# Mutating a nanobody against a DUF1214 protein

The target is a DUF1214 domain-containing protein from Hyphomicrobiales.

Target sequence: MPVSFARLNTYQLRFAPNQLPPVKGFWSLTMYDKDMFFVANPINRYSMSLRTNPVREPDGSLIIYVQNESPGPGKEANWLPAPKERFDLMMRLYWPDENTPSILDGSWIIPAITKVD

Starting nanobody, numbered sequentially rather than by an antibody scheme: QVQLVESGGGSVQPGGSLRLSCVVSGYTFSITTIGWFRQVPGKGLEWVSGISVSTGKTYYADSVKGRFTISQDNAKNTVYLQMNSLKPEDTAMYYCAAQQYDLRTGIVRLYWGKGTQVTVSS

Co-folded model of the target and the binder:
């Protein structure tokens, strides 16, 4: 019998081209479960940032795959493993840019996480 | 904890107008930007407009510039979206959201309302 390939609770966080978090320092996106613990995962990844060298899409956008299962071999560089149930994503910006686009004047808005099931 | 309650949705004919309201409760010493997003069933969320609570600066997606106006009444903790010259493609569930940035910790949080439906059809 074939195994079901249905994806459950699959999400994406998409940054438009040139709309990465505007910082002079760094930014990070960290995964927590509902109790604010790190989530054990096969690739030992607990956060995403430019230091993890995520891959841009052909149009220049950046997609982070927020899901329990691997998004596939070609997409694991952008995979932030999530628990099967509730999670909390925490984004931090250190030393934000002051000139537009900026979080300080509201011209930069964190993209919404989108369910893709 | 920040809470947002939208109202003002409804049905209108093309060319008509609606005004959405977003009442924001909860208080922090964070930098706050209030925004409107919309979603058509089966499609992703689209950012529509935003306003910085502290500076009053306003921002618009190209698809709504000249037709939509965002404003705030700080005495009522309310943000408005005046939508004029409405088109069928403006039909969507409209969500109010609050982005808060904590200068001390660097943490960004995004809080969502439950949405209000806007339908533009003849």
């Amino acid at each position: 019998m074939p195994v079901s390939f249905a994806r459950l609770n699959t999400y994406q966080l998409r940054f438009a081209p040139n709309q990465l978090p505007p910082v002079k320092g760094f930014w990070s996106l960290t995964m927590y479960d509902k109790d604010m613990f790190f989530v054990a995962n096969p690739i030992n990844r607990y956060s995403m940032s430019l230091r993890t060298n995520p891959v841009r899409e052909p149009d220049g956008s950046l997609i982070i795959y927020v899901q329990n299962e691997s998004p596939g071999p070609g997409k694991e560089a952008n995979w932030l493993p999530a628990p099967k149930e509730r999670f909390d994503l925490m984004m931090r910006l250190y030393w934000p840019d002051e000139n537009t686009p900026s979080i300080l004047d509201g011209s930069w808005i964190i993209p919404a996480i989108t369910k893709v099931d | 904890q920040v809470q947002l309650v939208e109202s003002g949705g409804g049905s209108v004919q093309p060319g008509g107008s609606l005004r959405l309201s977003c009442v924001v409760s909860g208080y922090t010493f964070s930098i706050t930007t209030i925004g409107w997003f919309r979603q058509v069933p089966g499609k992703g969320l689209e950012w529509v407009s935003g306003i910085s609570v502290s500076t009053g600066k306003t921002y618009y997606a190209d698809s709504v510039k000249g037709r939509f106006t965002i404003s705030q009444d700080n005495a009522k903790n309310t943000v408005y979206l005046q939508m004029n010259s409405l088109k069928p493609e403006d039909t969507a569930m409209y969500y109010c959201a609050a982005q808060q940035y904590d200068l001390r910790t660097g943490i960004v949080r995004l809080y969502w309302g439950k949405g209000t439906q806007v339908t533009v059809s003849s």

Every structure and every verdict on binding here comes from prediction, not measurement.

1. What does I31->R + S52->T + Y59->K + R109->T do to the starting nanobody? The modelled interaction gets much weaker, so the start remains the incumbent, the best design so far. In CDR3, T109 cannot keep arginine's salt bridge to target D88. In CDR2, K59 touches target D105 but lacks tyrosine's hydrogen bond to its backbone, while R31 in CDR1 only grazes target L104. The pose shifts, and a new hydrogen bond from T52 to the target's L104 backbone apparently fails to compensate.

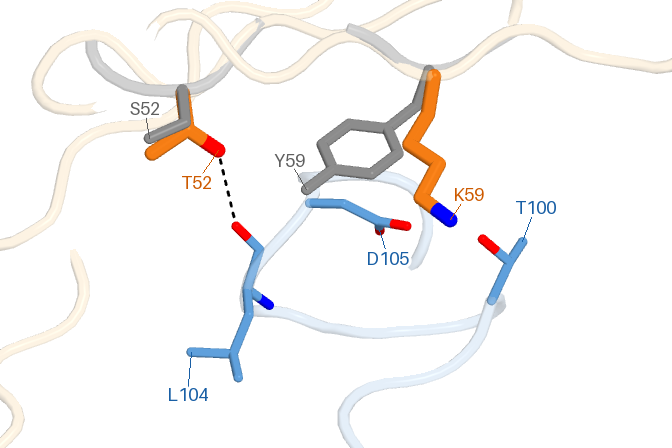
Y59->K and S52->T near target T100, L104 and D105, with the old binder laid onto the new pose, old side chains gray, new ones orange and target residues blue. Here and below, any dashes link polar atoms that lie close in one sampled model; the discussion ignores those that don't recur across predictions.

2. How does S30->G in CDR1 fare? It ranks better and becomes the incumbent. Neither residue makes steady contact with the target, so the effect seems indirect, perhaps through glycine's greater backbone freedom. Binder T33 gains a hydrogen bond to the target's G106 backbone, and framework residues F37 and L45 settle against target A112, although binder K57 loses its salt bridge to target D105.

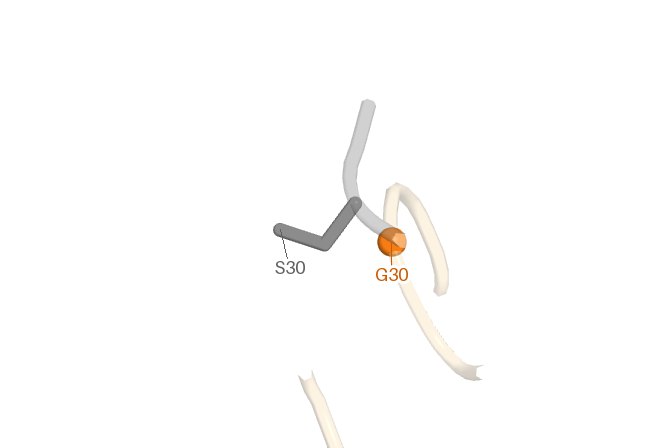
S30->G, with no target residue near enough to draw.

3. What follows from G30->S + S52->N + Y101->F + V108->T? The set is predicted to diminish binding sharply and is dropped. In the incumbent, binder S52 and Y101 hydrogen-bond to the target backbone at D105 and L93, respectively, and V108 lies against target M91, L93, I103 and I110. Phenylalanine lacks tyrosine's hydroxyl, and threonine brings a polar group to a hydrophobic patch. Either could hurt, as could losing G30, but there is no reliable pose to inspect.

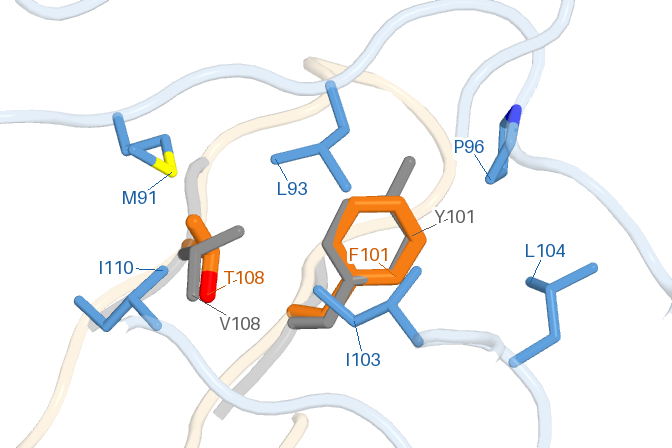
Y101->F and V108->T among target M91, L93, P96, I103, L104 and I110.

4. Does S52->D alone make a difference? It ranks worse, and serine stays. The serine hydrogen-bonds to the backbone of target D105, whereas aspartate finds no lasting contact. The nanobody shifts, and its T33 loses the bond to target G106. Repulsion between the new carboxylate and the acidic D105 is a plausible cause.

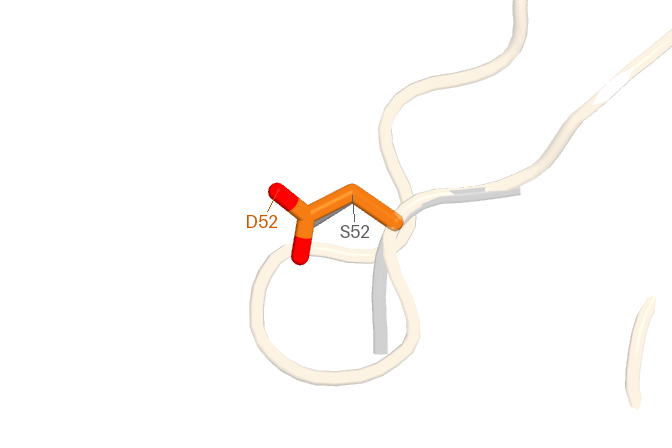
S52->D, with the old binder laid onto the new pose and no target residue near enough to draw.

5. Where does T32->Y + T33->W + Y101->S + V108->L rank? It comes far below the incumbent, which is retained. No dependable pose emerges, so any explanation rests on the old contacts. Serine removes the ring that Y101 lays against target L93, P96, I103 and L104. The other mutations add bulk close to the target, notably where binder T33 meets target G106 and I109, so lost packing and crowding are both possible.

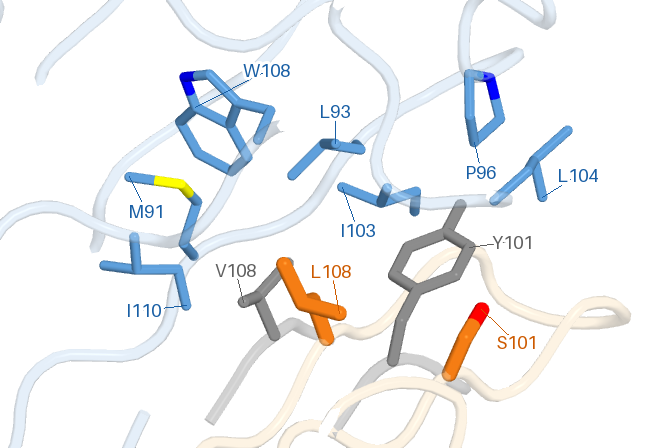
V108->L and Y101->S beside target residues including M91, L93, P96 and I110.

6. What is the effect of T33->H + S52->G + V108->A? The modelled interaction gets stronger, and all three mutations are carried forward. H33 keeps the hydrogen bond to the target's G106 backbone and now rests against that residue as well as I109. G52 gives up serine's hydrogen bond, and A108 covers less of the target than valine while keeping its backbone bond to M91. Meanwhile, binder T32 gains a bond to the target's I103 backbone and nestles against I103 and L104. Smaller side chains may let CDR1 seat more closely, though no single mutation can take the credit.

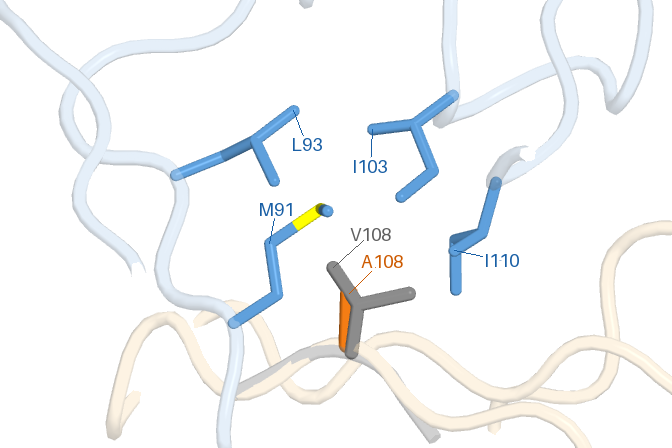
V108->A beside target M91, L93, I103 and I110.

7. How does L103->Y in CDR3 compare? It is predicted to be harmless, ranking about level with the incumbent, and is not adopted. Leucine touches target P96, while tyrosine has no steady partner. That contact therefore seems to contribute little.

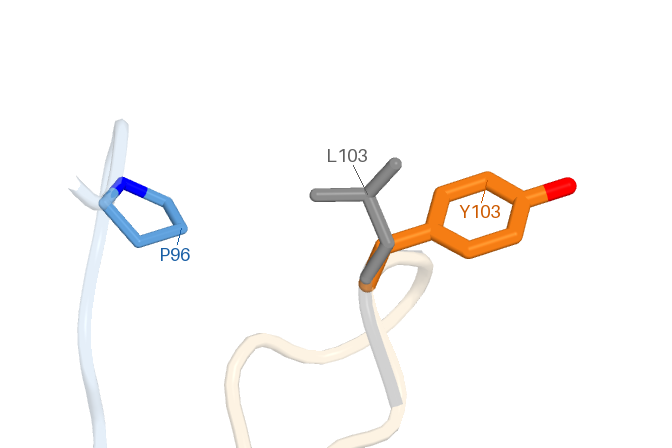
L103->Y near target P96.

8. What happens with T32->S + I107->W + R109->Y? The design ranks far worse and is discarded. It cannot be placed on the target with confidence, but the incumbent shows what is at stake. Serine drops a methyl group where T32 meets target I103 and L104, and tryptophan may be too large where I107 lies on target M90 and R92. Tyrosine lacks the positive charge that pairs R109 with target D88.

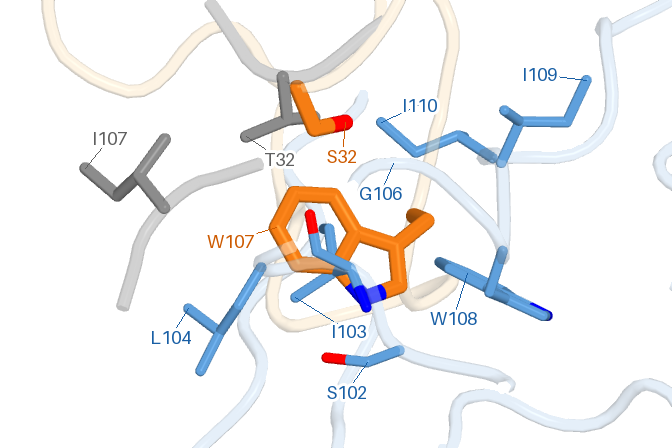
I107->W and T32->S laid onto the earlier pose, near target residues including I103, L104 and W108.

9. How does the prediction respond to T32->D + G52->A + Y101->P? Modelled binding weakens greatly, leaving the incumbent in place. Aspartate would put a charge against the target's hydrophobic I103 and L104. Proline restricts the CDR3 backbone and removes both Y101's ring and its hydrogen bond to target L93. Without a trustworthy pose, these remain inferences.

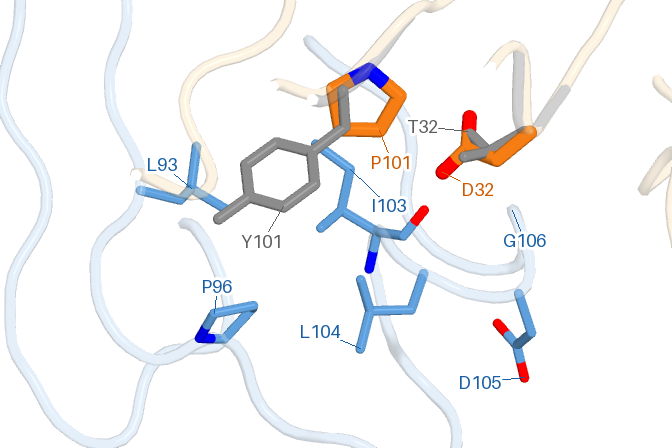
Y101->P and T32->D laid onto the earlier pose, near target L93, P96 and I103 through G106.

10. What comes of G52->I + G106->R + L110->M? The combination is predicted to be very harmful and is not kept. Each new side chain does find a partner: I52 meets target D105, R106 meets target Y94 while keeping its backbone bond to L93, and M110 meets target I110. However, the pose shifts and binder T32 loses its hydrogen bond and packing at target I103 and L104. The added contacts may come at the cost of more valuable ones.

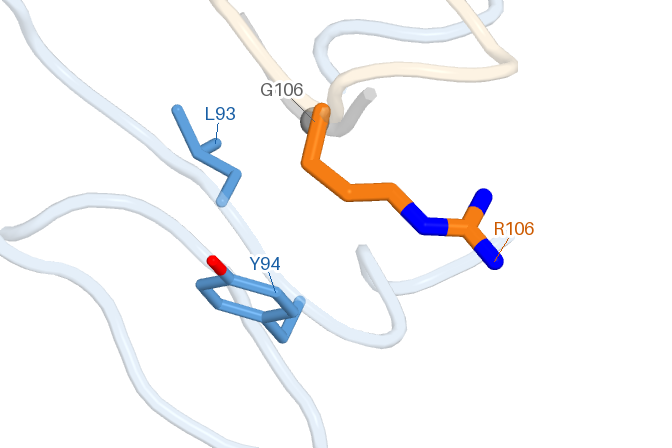
Binder G106->R beside target L93 and Y94.

11. Does L103->F + G106->A + I107->P change the ranking? It ranks far worse, so the incumbent stands. Binder G106 and A108 normally pair backbone to backbone with L93 and M91 of a target strand, with I107 between them touching target M90 and R92. Proline, next to the loss of a flexible glycine, could distort that pairing, although no convincing pose is available to show it.

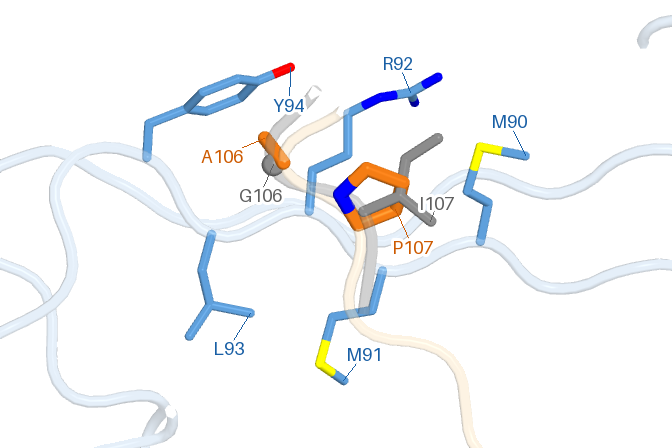
I107->P and G106->A laid onto the earlier pose, along target M90 through Y94.

12. What if G30->S + H33->T + A108->V restores three starting residues? The modelled interaction gets weaker, and the reversals are dropped. T33 and V108 keep the hydrogen bonds to target G106 and M91, and valine adds contact with target I103. Yet position 33 lets go of target I109, and binder T32 loses its bond to target I103 and its contact with L104. This again suggests that the seating of CDR1 matters.

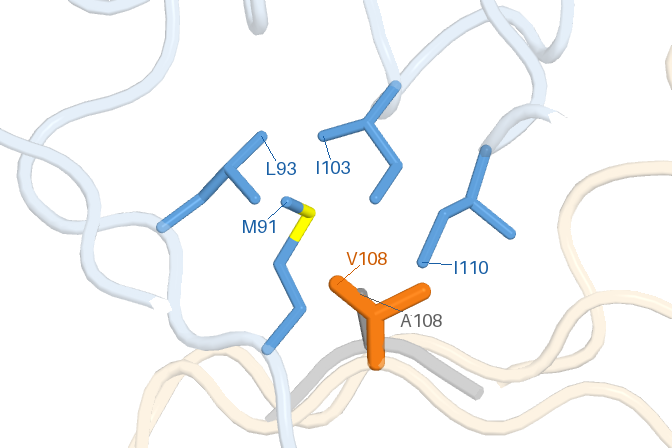
A108->V beside target M91, L93, I103 and I110.

13. What does Q99->Y do by itself? It is predicted to diminish binding severely, so glutamine stays. This CDR3 residue hydrogen-bonds to the target backbone at W108 and I110 and touches target I103, I109 and I110. The tyrosine design has no credible pose. Glutamine's amide can donate and accept hydrogen bonds at once, and a bulky ring probably cannot reproduce that geometry.

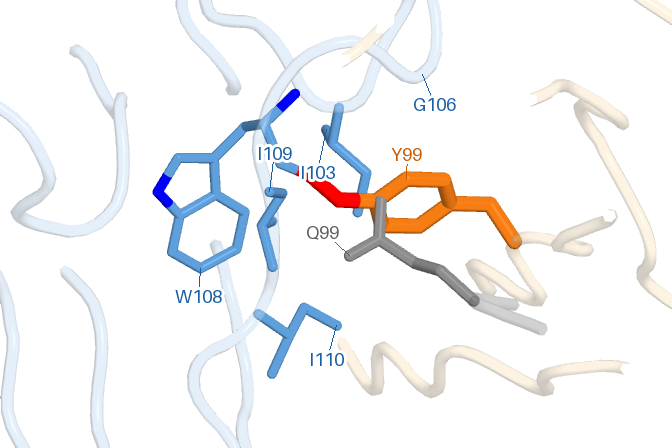
Q99->Y among target I103, G106, W108, I109 and I110.

14. How does H33->V + Q99->R + G106->L turn out? The design ranks far worse and is set aside. All three positions hydrogen-bond to the target backbone in the incumbent, and the new model is too uncertain to show what survives. Losing Q99 is a natural suspect given design 13, but valine also removes histidine's polar ring, and leucine adds bulk beside target L93.

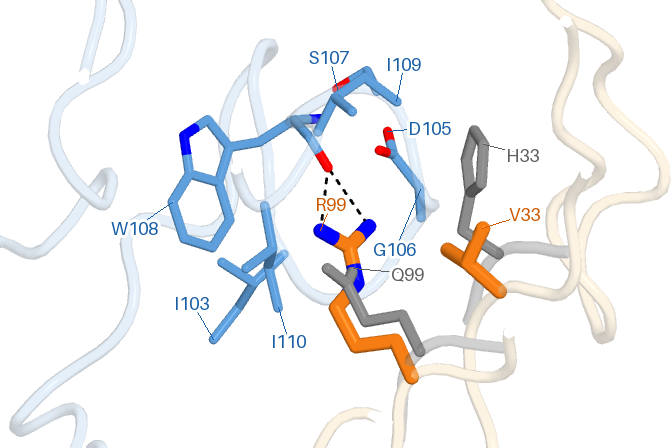
Q99->R and H33->V near target I103 and D105 through I110.

15. What results from K57->R + Y59->L + Q100->M + L103->Y? The set is predicted to boost binding and becomes the incumbent. R57 only brushes target T100, L59 has a fainter contact with target S107 than tyrosine, and M100 and Y103 have no steady partners. These contacts do not explain the gain, and L103->Y alone is neutral in design 7. The effect may be indirect, since binder L45, W47 and A108 gain packing against target A112, I109 and M91, respectively.

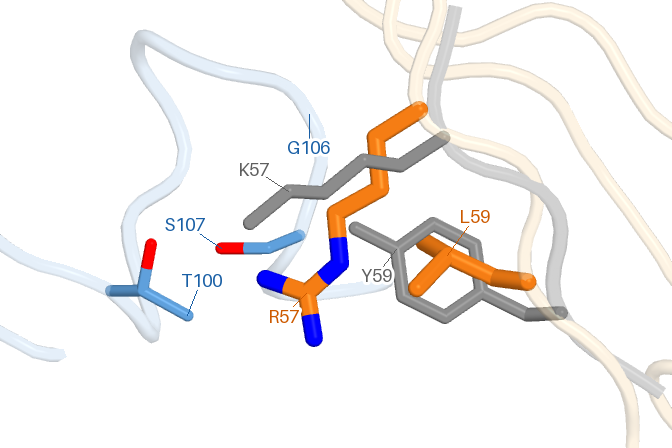
Y59->L and K57->R near target T100, G106 and S107.

16. Where does V53->G + G106->R + A108->D + L110->Y land? The modelled interaction gets much weaker, and the incumbent holds. Binder A108 sits against target M91 and I110, so aspartate would press a charge into a hydrophobic patch. Tyrosine might also crowd the spot where binder L110 meets target I110. With four mutations and no reliable pose, the cause stays open.

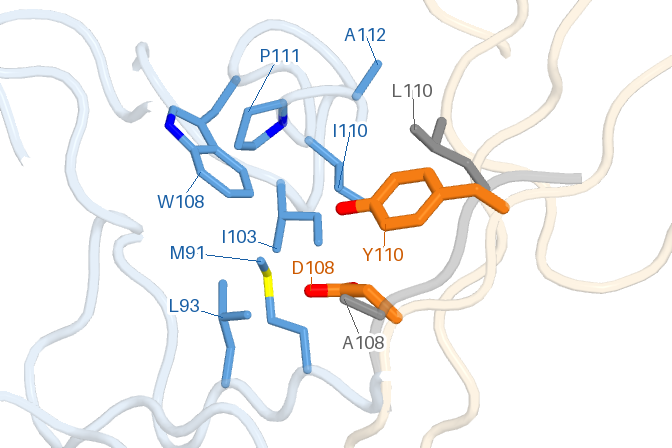
L110->Y and A108->D laid onto the earlier pose, near target residues including M91, I110 and A112.

The best overall is design 15, which ranks far better than the start and carries S30->G + T33->H + S52->G + K57->R + Y59->L + Q100->M + L103->Y + V108->A.

Final sequence: QVQLVESGGGSVQPGGSLRLSCVVSGYTFGITHIGWFRQVPGKGLEWVSGIGVSTGRTLYADSVKGRFTISQDNAKNTVYLQMNSLKPEDTAMYYCAAQMYDYRTGIARLYWGKGTQVTVSS

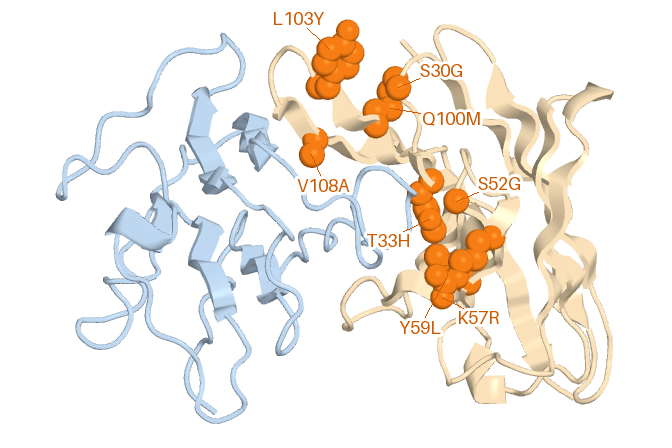
The final complex, with the target pale blue, the binder pale orange and side chains that differ from the start as orange spheres.

The predictions favor a binder that hydrogen-bonds to this target's exposed backbone and covers the hydrophobic side chains around it. In CDR3, that means glutamine at 99 for the backbone of target W108 and I110, and tyrosine at 101 for the patch formed by target L93, P96, I103 and L104. The stretch G106, I107 and A108 runs along the target strand from M90 to L93, with a small nonpolar residue at 108, and R109 supplies a positive charge for target D88. Among these, only Q99 is tested alone, so the other preferences are less certain.

In CDR1, the favored combination is glycine at 30, threonine at 32 against target I103 and L104, and histidine at 33 against target G106 and I109. Position 52 in CDR2 is small and uncharged in every incumbent. Hydrophobic framework residues F37, L45, W47 and W112 cover target I109 and A112, while binder L110 covers target I110.

The predictions disfavor aspartate at binder position 52 and tyrosine at 99. The combined mutations also argue against proline at 101 or 107, replacing Y101, G106 or R109, polar or charged residues at 108, and extra bulk that gains local contacts while unseating CDR1.